# Nanobody contacts on a cytochrome c domain-containing protein

Target, a cytochrome c domain-containing protein from Betaproteobacteria: MRHRQFAIAFALLCFGSATQAEDARAAAKSSASDKPLYTVVDGYKVDADTLQGFRTWRAAACDRCHGANQEGMVGPSLIESLKTLSRDEFVTVVRDGRLDKGMQSFGSDQRVMDNIDHLYAYLKGRSDGAITRARVSAIE

Starting nanobody (VHH): QVQLVESGGGLVRTGGSLRLSCAASGSISSDNAMKWYRQAPGLQREWIATIFSTGKTYYASSVEGRFTGSRENEETVYLYLNNLEPEDTAVYYCEVFDFDDYSGYWGQGTQVTVSS

Modelled complex:
């Protein structure tokens, strides 16, 4: 009855407000996507997020299976694997694991999952050859 | 400062056995791994075994069931090579990786030659 007619007028007002909110969201996403994946100086000095990736790498004991230089051991070489794995594929493998291949799931490991993009940045930088040492430190 | 010396290589007949040793000197943290590699002429270096300071041990599939790694003490590990074949002919290298300073140290290698 009366409430159906006012719904049309309310929808028009919400459209105006939604347009402004949509623009703000788009700007935020665009700004976030402009940031480089990693920054490296002298082959081993990295930005703070990438350094957190190295700390996550050590804390999760990834080096026990993949080798400390990501060269491969019982687990495959990440230097080679990340030449072809996308970021989303990397996240899926780490989150879900590959139990048939001997890699555990980290999906319930909040420290790994909260830092998964930093972990990817560090390992991708290693695979790209831009980060030339497994042991990294902060840009001064 | 960390120095590794491999020994125990030599000439052995097919089906024979050898014991390799790797002795470390210098300061190595208690959190480490002793690793074995080999390199045959004209081939890339191949990882074959890792013995963590915890005792946990991993092997490459190419040597599993034939090679056994063990830790004698904090400074010395062994690699027992059994049922040797001519394709096991290589220089065998030891590496120790120190997880506290995140650095690896290599020995100079010991030759293993398996004759038919």
């Amino acid at each position: 009855m009366r409430h159906r007619q006012f719904a049309i007028a309310f929808a028009l007002l919400c459209f105006g407000s939604a347009t402004q909110a949509e623009d703000a969201r788009a700007a935020a996403k665009s700004s976030a996507s402009d940031k480089p994946l990693y920054t490296v100086v002298d082959g081993y000095k990295v930005d703070a997020d990438t350094l957190q990736g190295f700390r996550t790498w050590r804390a999760a004991a990834c080096d026990r299976c993949h080798g400390a230089n990501q060269e491969g051991m019982v687990g495959p070489s990440l230097i080679e694997s990340l030449k072809t794995l996308s970021r989303d594929e990397f996240v899926t493998v780490v989150r879900d694991g590959r139990l048939d291949k001997g890699m555990q799931s980290f999906g319930s490991d909040q420290r790994v999952m909260d830092n998964i993009d930093h972990l990817y940045a560090y390992l991708k930088g290693r695979s790209d050859g831009a980060i030339t040492r497994a042991r990294v430190s902060a840009i001064e | 400062q960390v120095q590794l010396v491999e020994s125990g290589g030599g000439l052995v007949r097919t089906g024979g056995s050898l014991r390799l040793s790797c002795a470390a000197s210098g300061s190595i943290s208690s959190d480490n791994a002793m690793k074995w590699y080999r390199q045959a002429p004209g081939l890339q270096r191949e990882w074959i075994a890792t013995i963590f300071s915890t005792g946990k041990t991993y092997y490459a599939s190419s040597v599993e069931g034939r090679f056994t790694g063990s830790r004698e003490n904090e400074e010395t590990v062994y690699l027992y090579l059994n049922n040797l074949e001519p394709e096991d002919t290589a220089v065998y290298y030891c590496e120790v990786f120190d997880f506290d300073d995140y650095s690896g140290y290599w020995g100079q290698g010991t030759q293993v030659t398996v004759s038919s």

The site combines target residues in helices (Phe54, Trp57, Arg58, Asp63, Arg64) with others in loops (Ala68, Gly72, Met73, Val74, Ala134, Arg135). The nanobody approaches it with all three CDRs and with framework Trp47, which lies against target Met73 and Val74. Numbering is sequential along each chain and follows no antibody scheme.

Every structure and outcome here comes from computation, with nothing measured in an assay. Each round makes its substitutions on the best design so far and is compared with that design.

## CDR3 against the helices and Arg135

Round 1. If we introduce Phe97Tyr + Tyr102Lys, the prediction is much looser binding. Before the change, binder Phe97 rests on target Ala68. Binder Tyr102 packs against target Phe54, Arg58, Asp63, Ala68, Ala134 and Arg135, and hydrogen bonds to Trp57 and Asp63.

The variant has no reliable modelled pose, so its new contacts are unknown. A flexible, positive lysine is probably a poor substitute for a ring between two arginines, but the added hydroxyl at 97 could also contribute.

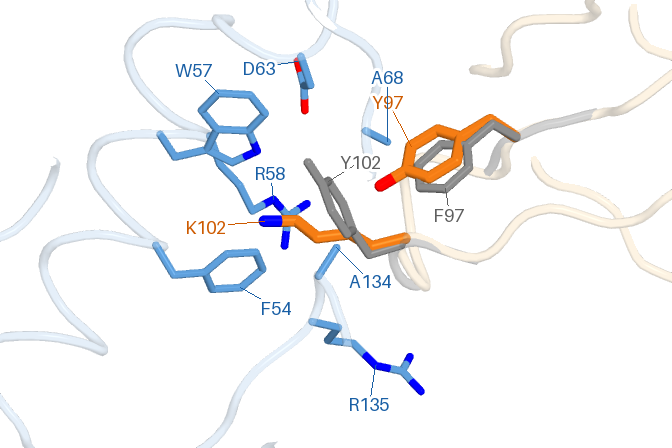
Phe97Tyr + Tyr102Lys laid onto the earlier pose, with old side chains in gray, new ones in orange, and target residues including Phe54, Trp57, Asp63 and Ala68 in blue. Dashes in these pictures mark polar contacts in a single prediction; only those that persist from model to model count as bonds in the text.

Round 2. Phe99Glu versus the best design so far: far weaker in predicted binding. Binder Phe99 packs against target Asp63 and Arg64 and makes a backbone hydrogen bond to Arg58. With glutamate, the nanobody cannot be placed with confidence. The nearby arginines might seem to suit an acid, but the likely costs are the loss of a flat packing surface and a negative charge beside Asp63.

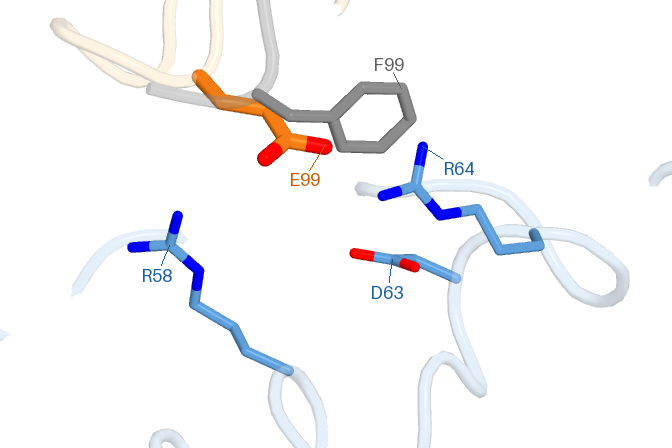
Phe99Glu laid onto the earlier pose, with target Arg58, Asp63 and Arg64.

Round 3. The Asp101Glu variant is predicted to bind more strongly than the best design so far. Binder residue 101 makes a backbone hydrogen bond to target Arg135 both before and after. The side chain keeps its charge and grows by one methylene, and the unchanged contact does not explain the gain. Glu101 is carried forward.

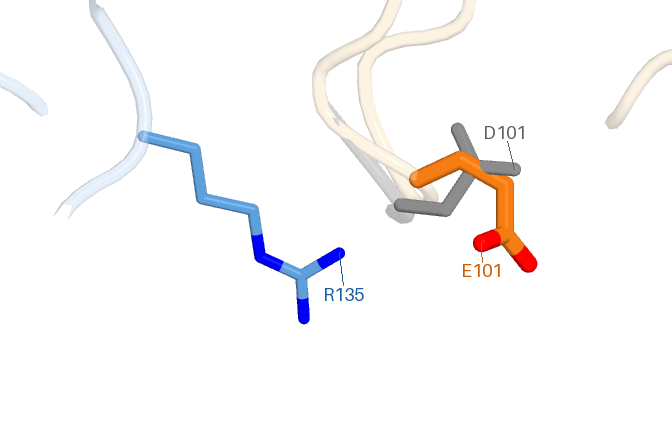
Asp101Glu with target Arg135.

## Around Arg64, Met73 and Val74

Round 4. For Phe52Asp + Tyr58Asp, computed affinity for the target drops sharply. In CDR2, binder Phe52 packs on target Arg64 and Met73, while binder Tyr58 covers target Val74. No dependable pose emerges with the two aspartates. Short, charged side chains are costly to bury against methionine and valine, which may account for the loss, though neither substitution is tested alone.

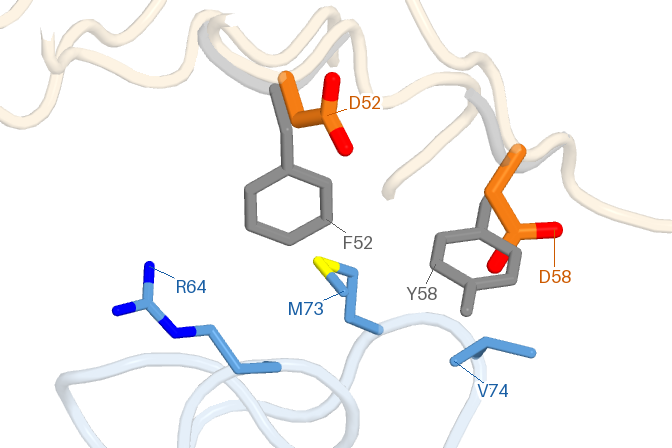
Phe52Asp + Tyr58Asp laid onto the earlier pose, with target Arg64, Met73 and Val74.

Round 5. With Phe52Thr + Tyr102Phe, much looser binding is expected. Threonine offers less surface than the binder ring that lies on target Arg64 and Met73. Phenylalanine at 102 keeps a ring but lacks the hydroxyl that probably supplies the hydrogen bonds to target Trp57 and Asp63. The variant's placement is uncertain, and either change could be responsible, so this round does not prove that the hydroxyl is essential.

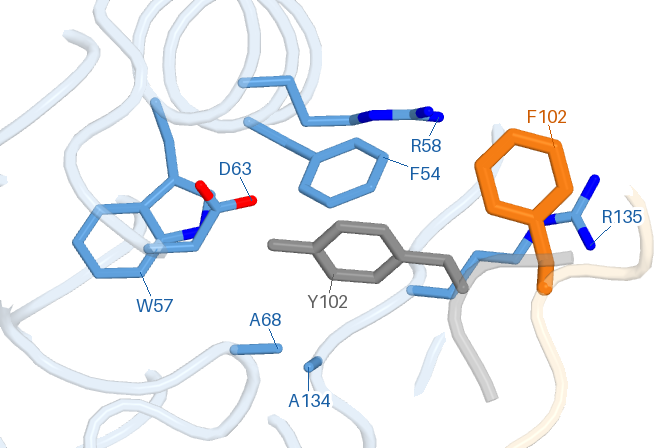
Tyr102Phe laid onto the earlier pose, with target residues including Phe54, Trp57 and Asp63.

Round 6. Lys35Ile + Phe99Tyr, set against the best design so far, is predicted to bind far more strongly. In CDR1, binder Lys35 gives up a salt bridge with target Glu71, and the isoleucine makes no consistent contact with the target. Binder Tyr99 retains the packing on target Asp63 and Arg64 and the backbone hydrogen bond to Arg58. Elsewhere, binder Phe52 loses its contact with target Met73.

These contacts leave the large gain unexplained. Removing a charge near Met73 may help, as may a more polar ring beside two charged residues, but the credit belongs to the pair. Both substitutions are kept.

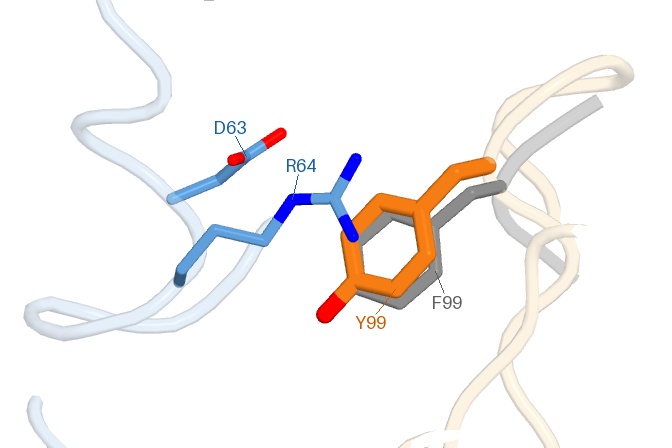
Phe99Tyr with target Asp63 and Arg64.

Round 7. The Asp31Tyr + Tyr58Arg variant is expected to bind far more weakly than the best design so far. Binder Asp31, in CDR1, forms a salt bridge with target Arg64 that a neutral tyrosine cannot make. Arginine at binder position 58 replaces the ring on target Val74 and adds positive charge facing a site that already has several arginines. Both are plausible costs, and the model finds no convincing pose.

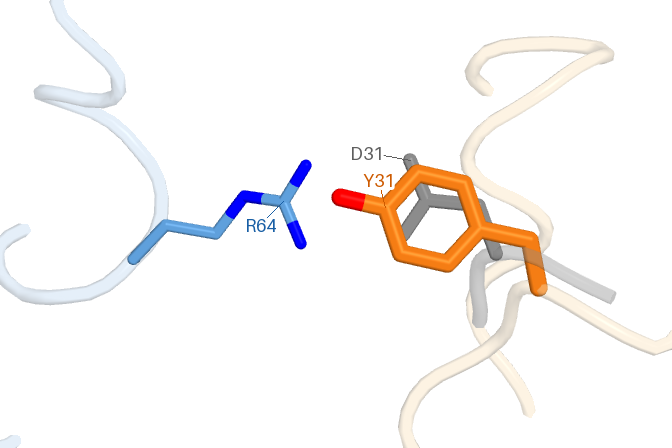
Asp31Tyr laid onto the earlier pose, with target Arg64.

## The aromatic side chains of CDR3

Round 8. For Tyr99Asp, predicted affinity is much worse. Binder Tyr99 lies against target Asp63 and Arg64, with its backbone bonded to Arg58, whereas the aspartate variant has no trustworthy pose. Aspartate could in principle make the same backbone bond, so the side chain is the likely problem. As with glutamate in round 2, an acid replaces a ring next to the target's own acid.

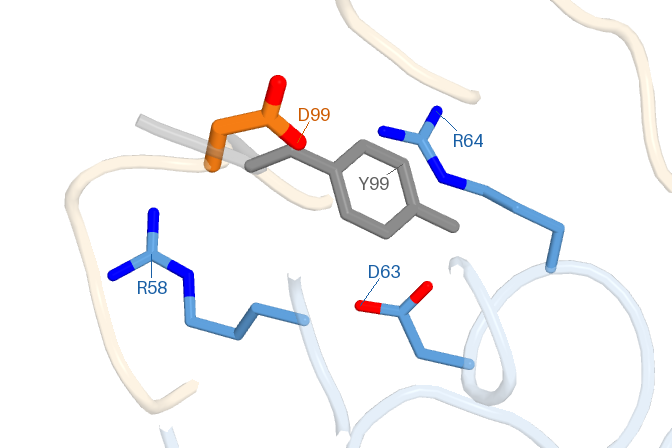
Tyr99Asp laid onto the earlier pose, with target Arg58, Asp63 and Arg64.

Round 9. If we introduce Phe97Glu + Tyr102Gln, modelled binding becomes much looser. Glutamate puts a charge where binder Phe97 meets the methyl group of target Ala68. Glutamine at 102 can form hydrogen bonds, but lacks the broad face that tyrosine presents to target Phe54 and Arg58. The complex is no longer modelled with confidence, and the two effects cannot be separated.

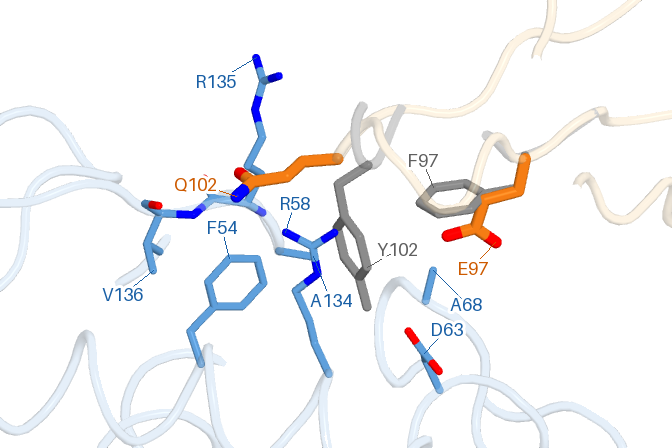
Phe97Glu + Tyr102Gln laid onto the earlier pose, with target residues including Phe54, Arg58, Ala68 and Arg135.

Round 10. Phe52Glu + Tyr102Ser versus the best design so far: a far weaker predicted interaction. Binder Phe52 now packs only on target Arg64, so glutamate might conceivably trade that packing for a salt bridge, but there is no reliable pose to support this. Serine at 102 keeps a hydroxyl, though probably on too short a side chain to reach target Trp57 and Asp63 or fill the space the ring leaves.

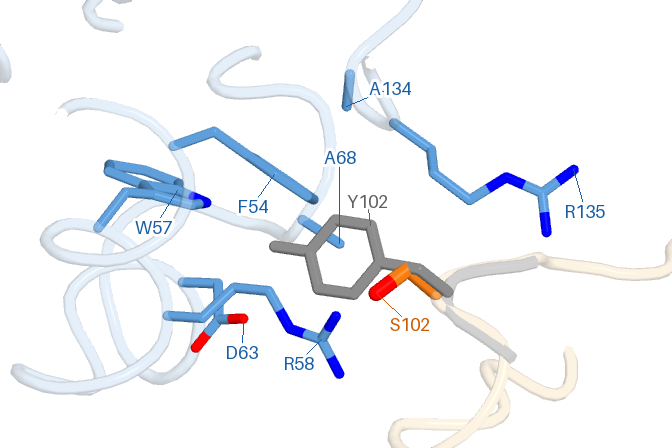
Tyr102Ser laid onto the earlier pose, with target residues including Phe54, Trp57 and Asp63.

Round 11. The Tyr102Gly + Ser103Thr variant is expected to bind much more weakly. Glycine removes the binder's most extensively connected side chain and makes the loop more flexible. Binder Ser103 only grazes target Arg135, and threonine adds just a methyl group. The variant's pose is unresolved; glycine is the likelier cause, although the pair does not isolate it.

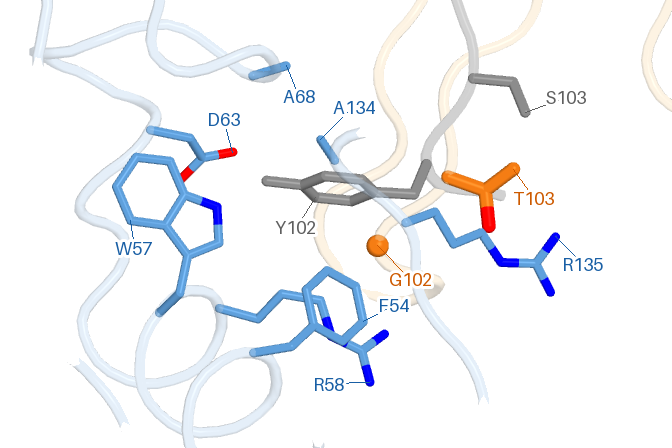
Tyr102Gly + Ser103Thr with target residues including Phe54, Trp57, Asp63 and Arg135.

Round 12. With Tyr102His, computed affinity falls steeply and no credible pose remains. This substitution is made alone, so the loss can be assigned to binder position 102. Histidine is aromatic and can hydrogen bond, but it is smaller than tyrosine and its polar atoms sit closer to the backbone. It probably cannot both pack against target Phe54 and Arg58 and reach Trp57 and Asp63.

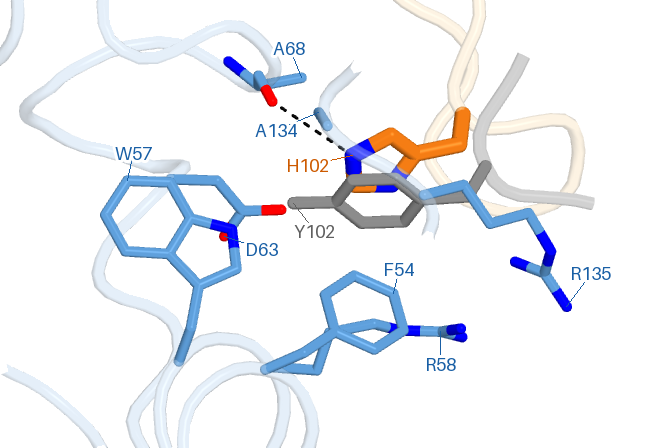
Tyr102His with target residues including Phe54, Trp57, Arg58 and Asp63.

## Met73 and the charged residues of the site

Round 13. If we introduce Thr50Val + Ser103Glu, the model predicts tighter binding. Binder residue 50, in CDR2, packs on target Met73 before and after, but valine exchanges a hydroxyl for a methyl group of similar size. Binder Ile35 now reaches Met73 too, giving the methionine a more nonpolar setting.

In CDR3, binder Glu103 packs against target Arg135 and forms a salt bridge with it, where serine made only a marginal contact. Either change could drive the gain, and both are carried forward.

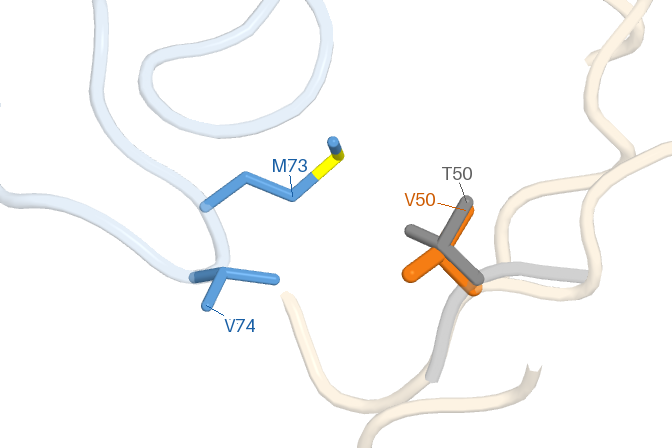
Thr50Val with target Met73 and Val74.

Round 14. Tyr99Arg, compared with the best design so far, is weaker in predicted binding. Binder Arg99 keeps the backbone hydrogen bond to target Arg58 and gains a salt bridge with Asp63, but loses the ring's packing and brings a positive charge close to Arg64. Binder Tyr102 also loses its hydrogen bond to target Asp63, gaining one to the backbone of Ala68.

The new salt bridge apparently does not cover these costs. Taken with the two acids tried here, this suggests that a neutral ring suits position 99 because either charge finds a like-charged neighbor.

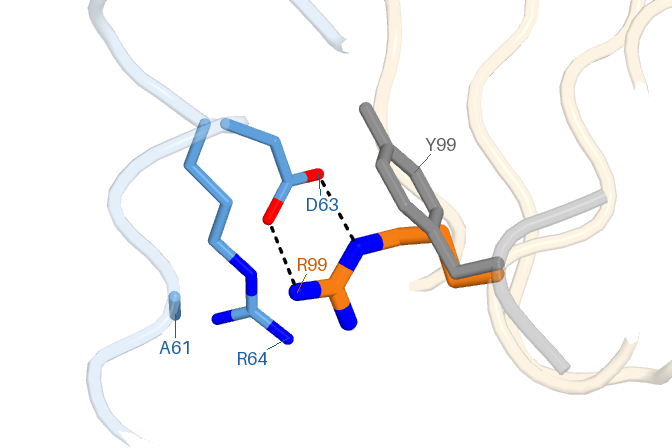
Tyr99Arg with target Ala61, Asp63 and Arg64.

Round 15. The Asp31Tyr + Tyr102Gln variant is expected to bind far more weakly than the best design so far. It removes the binder charge that pairs with target Arg64, along with the ring that packs on Phe54, Arg58, Asp63, Ala68 and Arg135. The model cannot settle on a pose. Both substitutions appeared in earlier pairs with large predicted losses, but neither is tested alone.

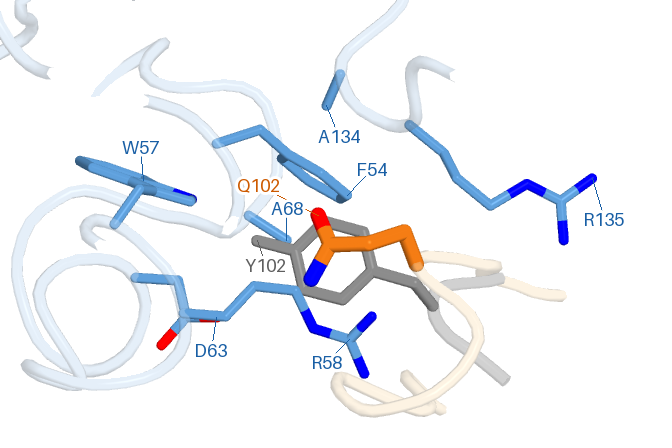
Tyr102Gln laid onto the earlier pose, with target residues including Phe54, Trp57, Arg58 and Asp63.

## What the target wants from a binder

The best design overall comes from round 13 and carries Lys35Ile + Thr50Val + Phe99Tyr + Asp101Glu + Ser103Glu. Its interface is modelled with confidence, and it is predicted to bind far more strongly than the starting nanobody.

Final sequence: QVQLVESGGGLVRTGGSLRLSCAASGSISSDNAMIWYRQAPGLQREWIAVIFSTGKTYYASSVEGRFTGSRENEETVYLYLNNLEPEDTAVYYCEVFDYDEYEGYWGQGTQVTVSS

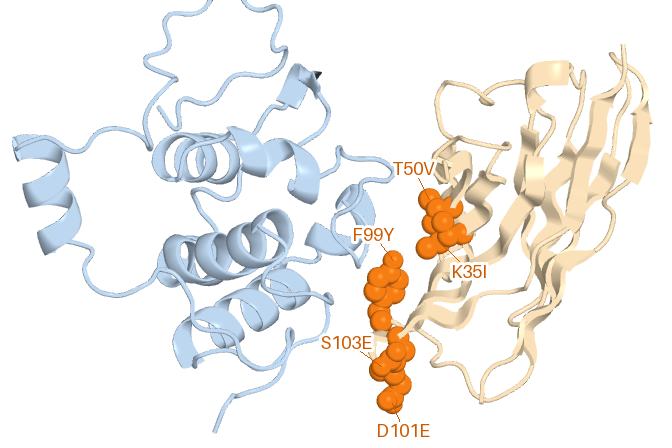
The whole final complex, with the target in pale blue, the binder in pale orange, and side chains that differ from the start as orange spheres.

The predictions favor an interface built on CDR3 aromatics. Binder position 102 calls for tyrosine, which combines broad packing with hydrogen bonds to target Trp57 and Asp63. Every variant replacing it fares far worse, though only histidine is tested alone. Position 99 suits a neutral ring, tyrosine or phenylalanine, against target Asp63 and Arg64.

Over target Met73 and Val74, the favored binder surface is nonpolar or aromatic: Ile35, Trp47, Val50 and Tyr58. Binder Phe52 on target Arg64 and Phe97 on Ala68 are also worth keeping. Apart from Trp47, which is never varied, the evidence for these positions comes from paired substitutions.

Acids are favored where they can pair with a target arginine without displacing a ring, as binder Asp31 does with Arg64 and Glu103 with Arg135. Glutamate is preferred to aspartate at 101 for reasons the contacts do not show; in the final model it no longer holds its backbone bond to Arg135, while binder Asp100 makes one to target Arg58.

The changes to avoid are replacing Tyr102, putting a charge of either sign at 99, and trading the other interface rings for small or charged side chains, even when an opposite charge lies nearby.